Editing a nanobody against bacterial acylphosphatase

The nanobody covers a surface of bacterial acylphosphatase formed by two helices, where leucine, alanine and tyrosine side chains lie among charged and polar ones. All structures and binding effects here are computed, and confirming them would take experiments.

Target sequence: MHDHFPAETQHIARRAWRVRGRVQGVGFRAFVQRHGRALGLVGWAQNLPDGSVEVVAEGAPETLALLRDYLQQGPRWAVVTAVEEIPPPADLGHARHDFVIR

Starting nanobody: QVQLQESGGGLVQAGGSLRLSCAASGFTFSRYVMGWYRQAPGKEREFVAWISWGGSRAYADSVKGRFTISRDNAKNTVYLQMNSLKPEDTAVYYCARLDRELLLRPSYWGQGTQVTVSS

In silico complex, binder last:
Amino acid sequence: MHDHFPAETQHIARRAWRVRGRVQGVGFRAFVQRHGRALGLVGWAQNLPDGSVEVVAEGAPETLALLRDYLQQGPRWAVVTAVEEIPPPADLGHARHDFVIR
Amino acid sequence: QVQLQESGGGLVQAGGSLRLSCAASGFTFSRYVMGWYRQAPGKEREFVAWISWGGSRAYADSVKGRFTISRDNAKNTVYLQMNSLKPEDTAVYYCARLDRELLLRPSYWGQGTQVTVSS
């Protein structure tokens, strides 16, 4: 007997990334918010003190993969040198219902 | 001048396979999500599959497991491998470039290639 739910009942995933490069002060967080919302994702984009941007997102795995591809490009004035996957937080808090800039 | 040119359509018996190609020009191919749509006679054009420059992809439920979208960024070409074809797959298949900044909405279309699946 199989009590683990089918993959579709676990089709919502949470992932997080640290984006490095010239990514602050270039509209990066707004870029991530626009794409995150358009893809039906919730989460946030946040500038970190080391000059990187933290991105946390939750939603369908296919749309999370597409968001990662957008992170690799960034907006027009960004220069992305790395997109590193990091452990996601256990809880989205207030970002559970929207994609916000923090 | 965005141009998308499909090829590879034709007549095939049910259970058969076809591979469609879409040659793209007039834009930076590697920055765009590309897609395939189809339109059967008397029906609205419907989504089939999309693929990003980084290889993320998705499919309509009706084609999952049978169709595979792929791309070659060096050749500015997107492909649709169609296996286990059914008469219901009969349609004109269109290559599309999807909007980069807004929803995954098609912004440009090819001329289409006919796929006919006989029983």

Numbering runs sequentially along each chain. Each round edits the parent sequence, the best nanobody so far.

Round 1 puts serine in place of Arg31, a CDR1 residue that grazes target Gln73. The predicted effect on binding is a probable impairment. The variant has no reliable pose, and so faint an original contact does not readily explain the loss. Arg31 stays.

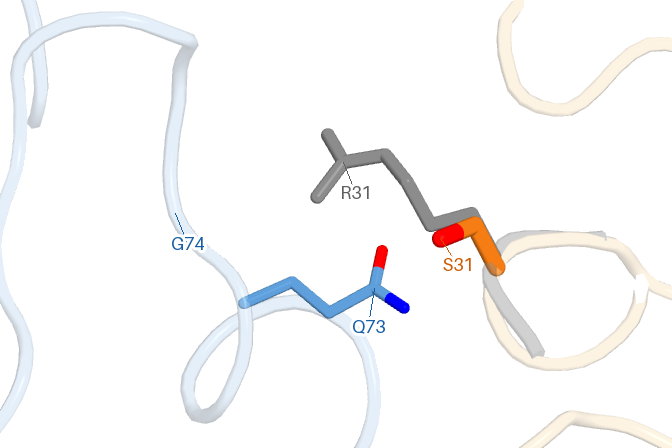
Serine in place of Arg31, overlaid on the parent pose near target Gln73 and Gly74, with the old side chain gray, the new one orange and target residues blue. Dashes in these pictures mark polar contacts in a single prediction; the text counts only contacts that most of the models share.

Round 2 puts isoleucine in place of Arg100 in CDR3. The arginine hydrogen-bonds to target Gln73 and, through its backbone, to Tyr70. Applied to the parent sequence, the edit strongly favors predicted binding. The pose shifts, and Ile100 nestles against target His35, Ala38, Leu39 and Tyr70, a largely nonpolar patch that probably suits a hydrocarbon better than a charge. Binder Trp50 and Leu98 gain target Phe5 and binder Arg31 settles against target Gln73, while binder Leu104 leaves target Leu66. The edit carries forward.

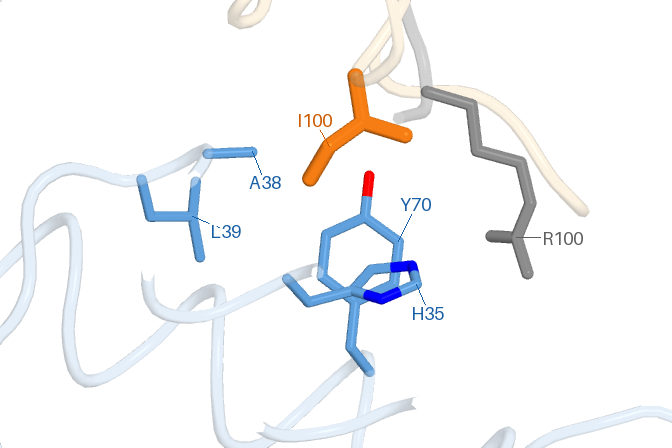
Isoleucine in place of Arg100 near target His35, Ala38, Leu39 and Tyr70, with the old binder overlaid on the new pose.

Round 3 puts histidine in place of Ser56 in CDR2. The serine rests on target Ala65, hydrogen-bonding to its backbone and to Asp69. Set against the parent sequence, the variant is predicted to be a much weaker binder. No dependable pose emerges, perhaps because the ring cannot fit where the small hydroxyl bonds. Ser56 stays.

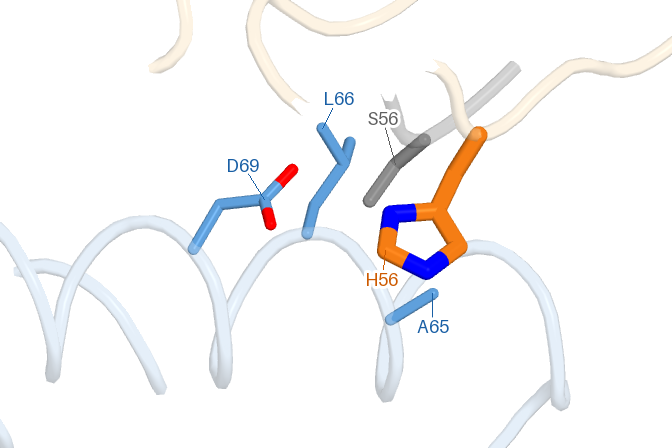
Histidine in place of Ser56, near target Ala65, Leu66 and Asp69.

Round 4 puts aspartate in place of Ser52, another CDR2 hydrogen-bond partner of target Asp69. The computed result is a probable large impairment. The variant cannot be placed reliably, and repulsion between the two carboxylates is a likely cause. Ser52 stays.

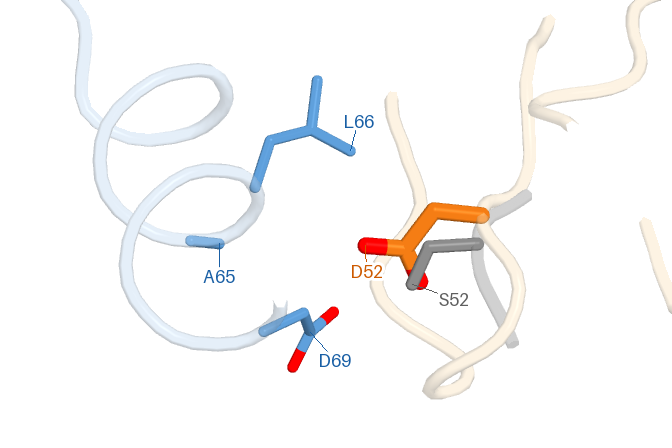
Aspartate in place of Ser52, near target Ala65, Leu66 and Asp69.

Round 5 combines leucine in place of Ser56, which bonds to target Ala65 and Asp69, with phenylalanine in place of Ile100, which fills the nonpolar patch. Together the edits strongly disfavor predicted binding. No trustworthy pose results. Either larger side chain might crowd the interface, but this round cannot separate them. Both are dropped.

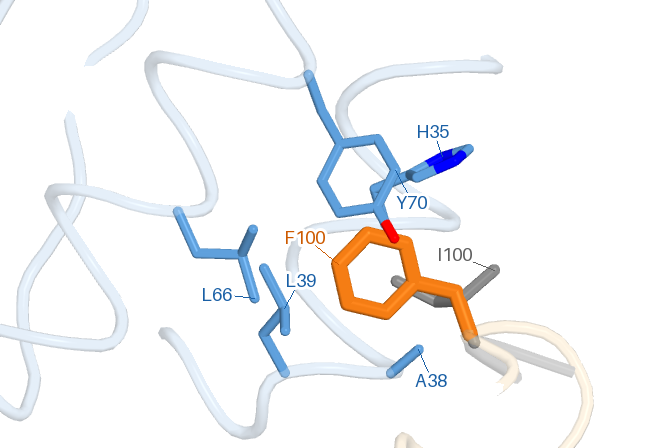
Phenylalanine in place of Ile100, overlaid on the parent pose near target His35, Ala38, Leu39 and Tyr70.

Round 6 puts tyrosine in place of Trp53, a CDR2 residue lying against target Asp69 and Tyr70. The variant is modelled as a much weaker binder than the parent sequence. Its pose is uncertain, but the broad indole may provide coverage that a single ring cannot. Trp53 stays.

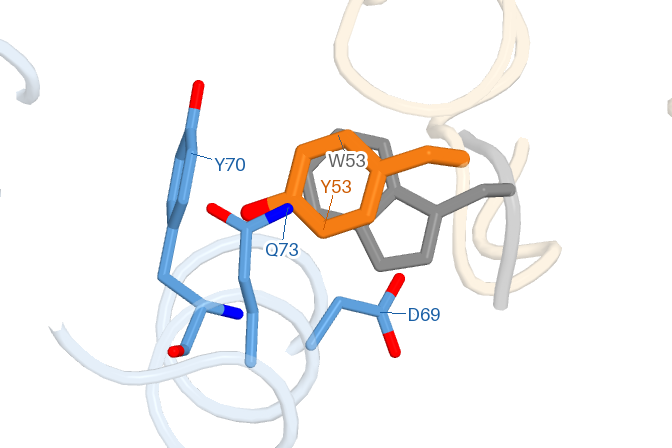
Tyrosine in place of Trp53, near target Asp69, Tyr70 and Gln73.

Round 7 pairs phenylalanine in place of Trp53 with valine in place of Ile100, replacing two residues that touch target Tyr70. The predicted effect is a probable impairment. Phe53 still meets target Asp69 and Tyr70, while Val100 keeps target His35 and Tyr70 but loses Ala38 and Leu39. Binder Arg31 slips off target Gln73, and binder Leu104 regains target Leu66. The smaller side chains probably fill the site less well, though neither can be blamed alone. Both are dropped.

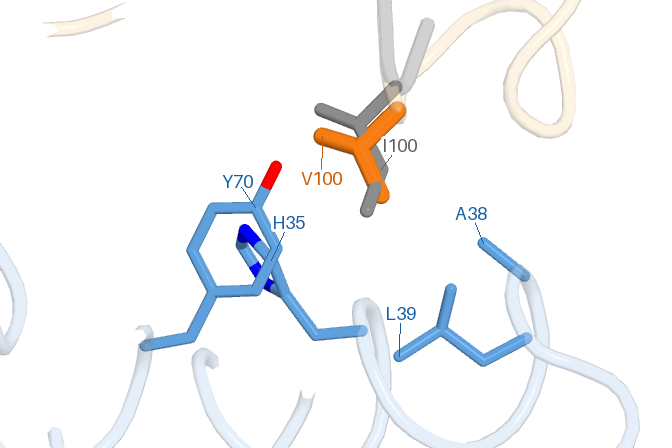
Valine in place of Ile100, near target His35, Ala38, Leu39 and Tyr70.

Round 8 puts asparagine in place of Gly54's neighbor Gly55, a CDR2 residue that only brushes target Asp69. Applied to the parent sequence, the edit is predicted to be binding-neutral. Asn55 remains peripheral, which may explain the tolerance, and binder Leu104 picks up target Leu66. The parent sequence is kept.

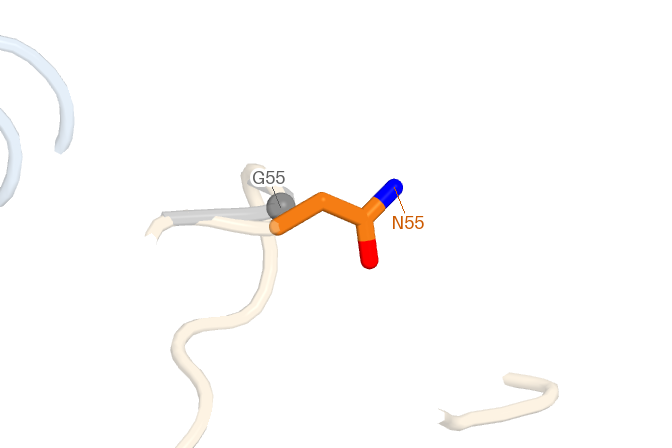
Asparagine in place of Gly55, with no target residue near enough to draw.

Round 9 tests leucine in place of Ser56 alone, again replacing a partner of target Ala65 and Asp69. The variant is predicted to be a much weaker binder. It has no reliable pose, plausibly because leucine adds bulk and removes the hydroxyl. This edit could account for round 5, leaving the effect of Phe100 unknown. Ser56 stays.

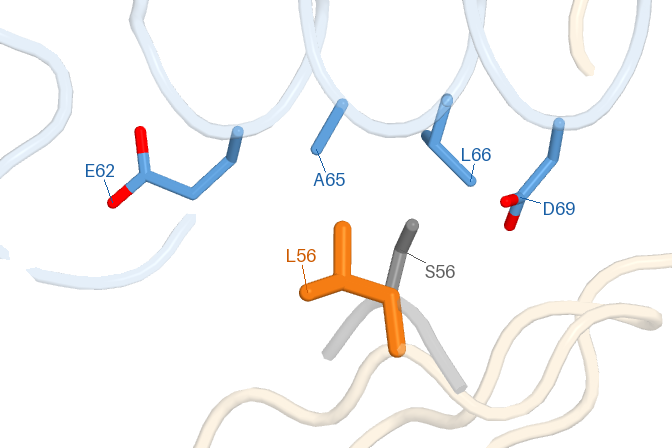
Leucine in place of Ser56, near target Glu62, Ala65, Leu66 and Asp69.

Round 10 puts aspartate in place of Ser56, at the same contact with target Ala65 and Asp69. The computed result is a probable large impairment, with no settled pose. Polarity alone seems insufficient: a carboxylate cannot donate hydrogen bonds and would likely repel target Asp69. The edit is dropped.

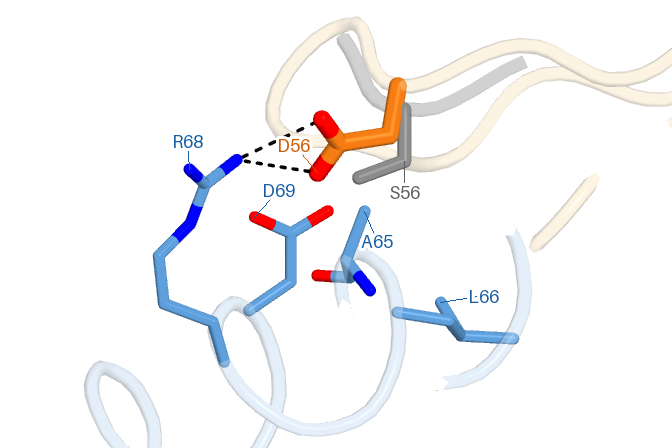
Aspartate in place of Ser56, near target Ala65, Arg68 and Asp69.

Round 11 puts proline in place of Arg57, a CDR2 residue that skims target Glu62. The edit strongly disfavors predicted binding, and no convincing pose is found. The marginal contact explains little, but proline may distort the backbone beside binder Ser56. Arg57 stays.

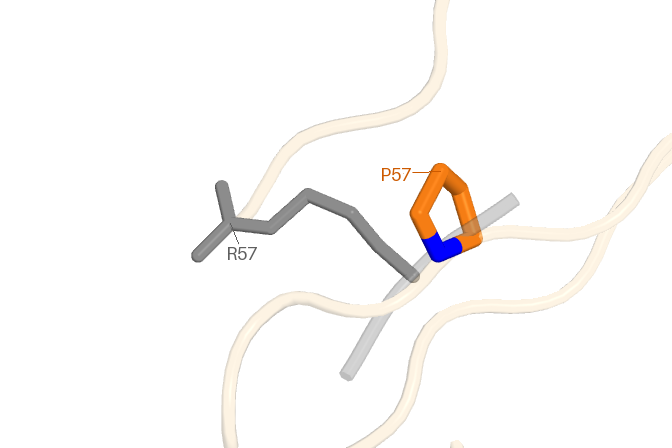
Proline in place of Arg57, with no target residue near enough to draw.

Round 12 puts leucine in place of Gly54, which sits in CDR2 at the fringe of target Asp69. Set against the parent sequence, the variant is a stronger predicted binder. Leu54 lies against target Asp69 and Gln72, probably covering surface that glycine leaves exposed. Binder Trp53 also reaches target Gln73, although binder Asp61 comes near the like-charged target Glu8. The edit carries forward.

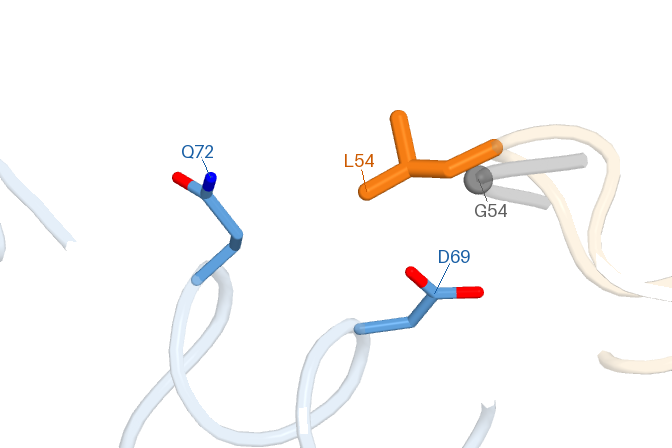
Leucine in place of Gly54, near target Asp69 and Gln72.

Round 13 puts leucine in place of Ile100, which contacts target His35, Ala38, Leu39 and Tyr70. The predicted effect is a probable impairment. Leu100 keeps only target His35 and Ala38, suggesting that branching matters even at equal size. Ile100 stays.

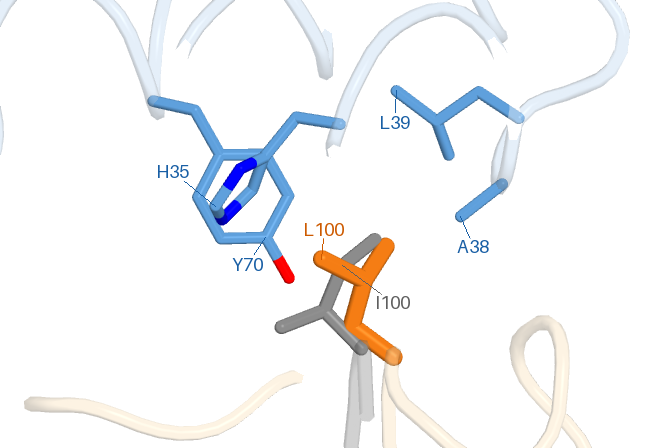
Leucine in place of Ile100, near target His35, Ala38, Leu39 and Tyr70.

Round 14 puts glycine in place of Leu103 and arginine in place of Leu104, both in CDR3. The first leucine touches target Ala38, the second target Phe5 and Leu39. Applied to the parent sequence, the pair favors predicted binding. Gly103 makes no lasting contact, while Arg104 lies along target Asp3 and His4 and hydrogen-bonds to the Asp3 backbone. Binder Glu101 gains target His35, and binder Ile100 loses target Ala38. Reaching the target's N-terminal loop may help, as may glycine's flexibility, but their contributions are not separated. Both carry forward.

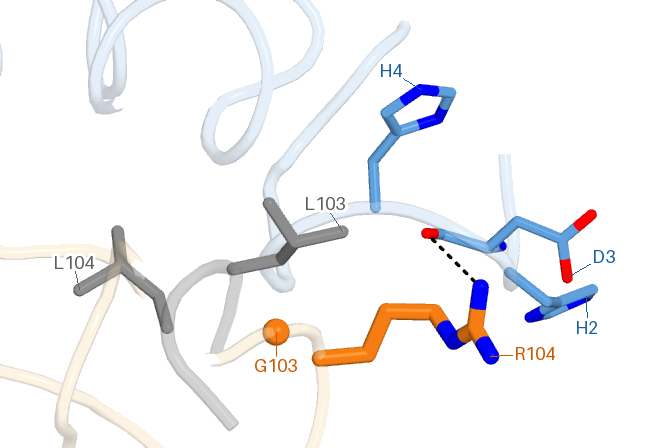
Glycine in place of Leu103 and arginine in place of Leu104 near target His2, Asp3 and His4, with the old binder overlaid on the new pose.

Round 15 puts threonine in place of Arg57, still in glancing contact with target Glu62. The variant is predicted to be a roughly equivalent binder. Thr57 is just as marginal, and changes elsewhere may cancel: new contacts form with target Phe5 and Leu66, while packing on Ala65 and a salt bridge to Arg34 disappear. This suggests that proline's penalty comes from its backbone constraint. The parent sequence is kept.

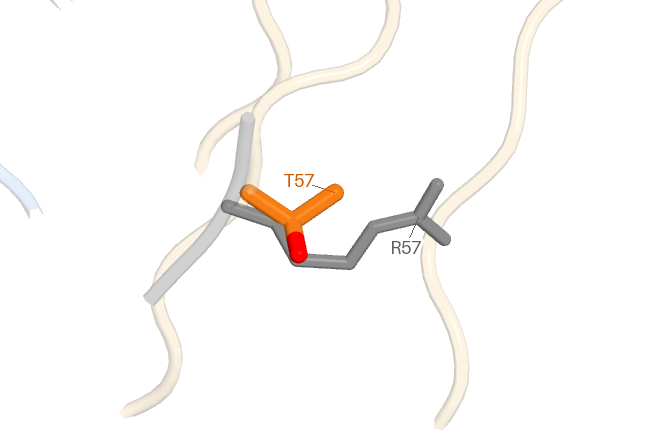
Threonine in place of Arg57, with no target residue near enough to draw.

Round 16 puts valine in place of Trp50 in CDR2. The tryptophan spans target Phe5, Glu62 and Leu66 and hydrogen-bonds to the Pro6 backbone. The computed result is a probable large impairment. Val50 scarcely reaches target Leu66, the pose shifts, and despite some new contacts, CDR1 loses its hold on target Gln73 and Leu66. Valine appears too small to bridge loop and helix. Trp50 stays.

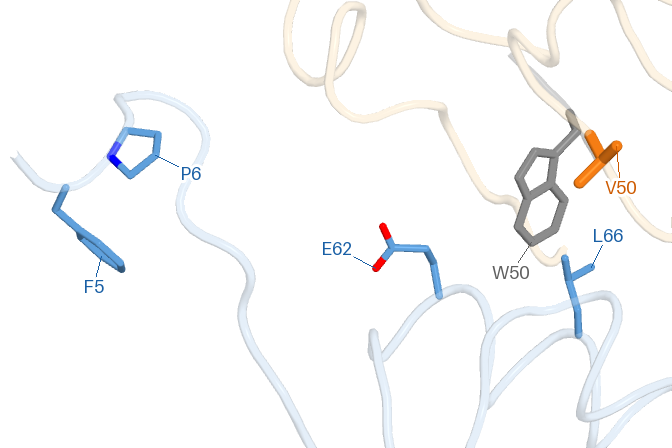
Valine in place of Trp50, near target Phe5, Pro6, Glu62 and Leu66.

Round 17 combines threonine in place of Val33, a CDR1 residue against target Leu66 and Tyr70, with isoleucine in place of Leu54, which covers target Asp69 and Gln72. The pair strongly disfavors predicted binding and gives no reliable pose. A hydroxyl on nonpolar surface or branching near the CDR2 backbone could be responsible. Both edits are dropped.

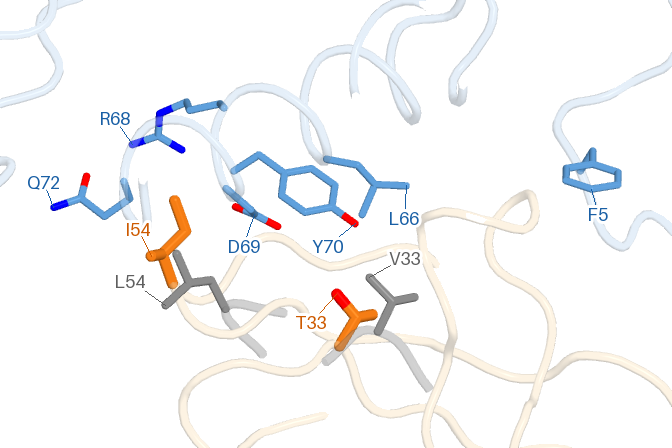
Threonine in place of Val33 and isoleucine in place of Leu54, near target Leu66, Asp69, Tyr70 and Gln72.

The best design overall carries Leu54, Ile100, Gly103 and Arg104, and is predicted to bind far better than the start, with a confidently modelled interface.

Final nanobody: QVQLQESGGGLVQAGGSLRLSCAASGFTFSRYVMGWYRQAPGKEREFVAWISWLGSRAYADSVKGRFTISRDNAKNTVYLQMNSLKPEDTAVYYCARLDIELGRRPSYWGQGTQVTVSS

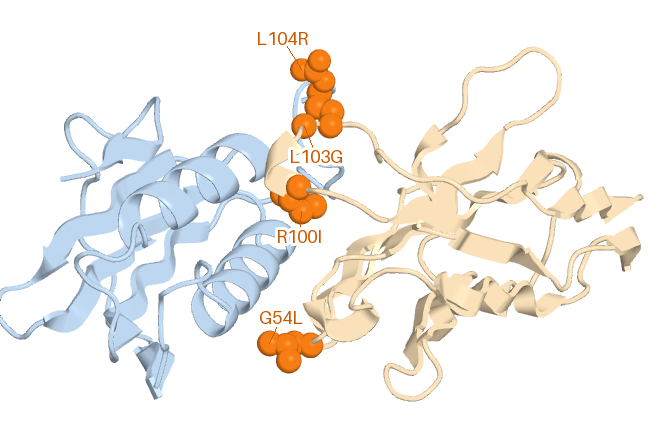
The final complex, with the target pale blue, the binder pale orange and side chains that differ from the start as orange spheres.

Against this target, the predictions favor a closely fitted hydrophobic center. Binder position 100 does best with isoleucine against target His35, Leu39 and Tyr70. Tryptophan is favored at 50, bridging target Phe5 and Leu66, and at 53, over target Asp69 and Tyr70. Leucine at 54 extends the coverage to target Gln72, and serines at 52 and 56 supply small hydrogen-bond partners for target Asp69. Glycine at 103 with arginine at 104 is favored as a pair, with the arginine reaching the target's N-terminal loop. Binder Val33 on target Leu66 and binder Glu101 opposite target Arg34 also belong to the interface, though neither is tested alone.

The predictions tolerate asparagine at binder position 55 and threonine at 57. They argue against aspartate at 52 or 56, bulk at 56, smaller replacements for either tryptophan, arginine or leucine at 100, serine at 31 and proline at 57.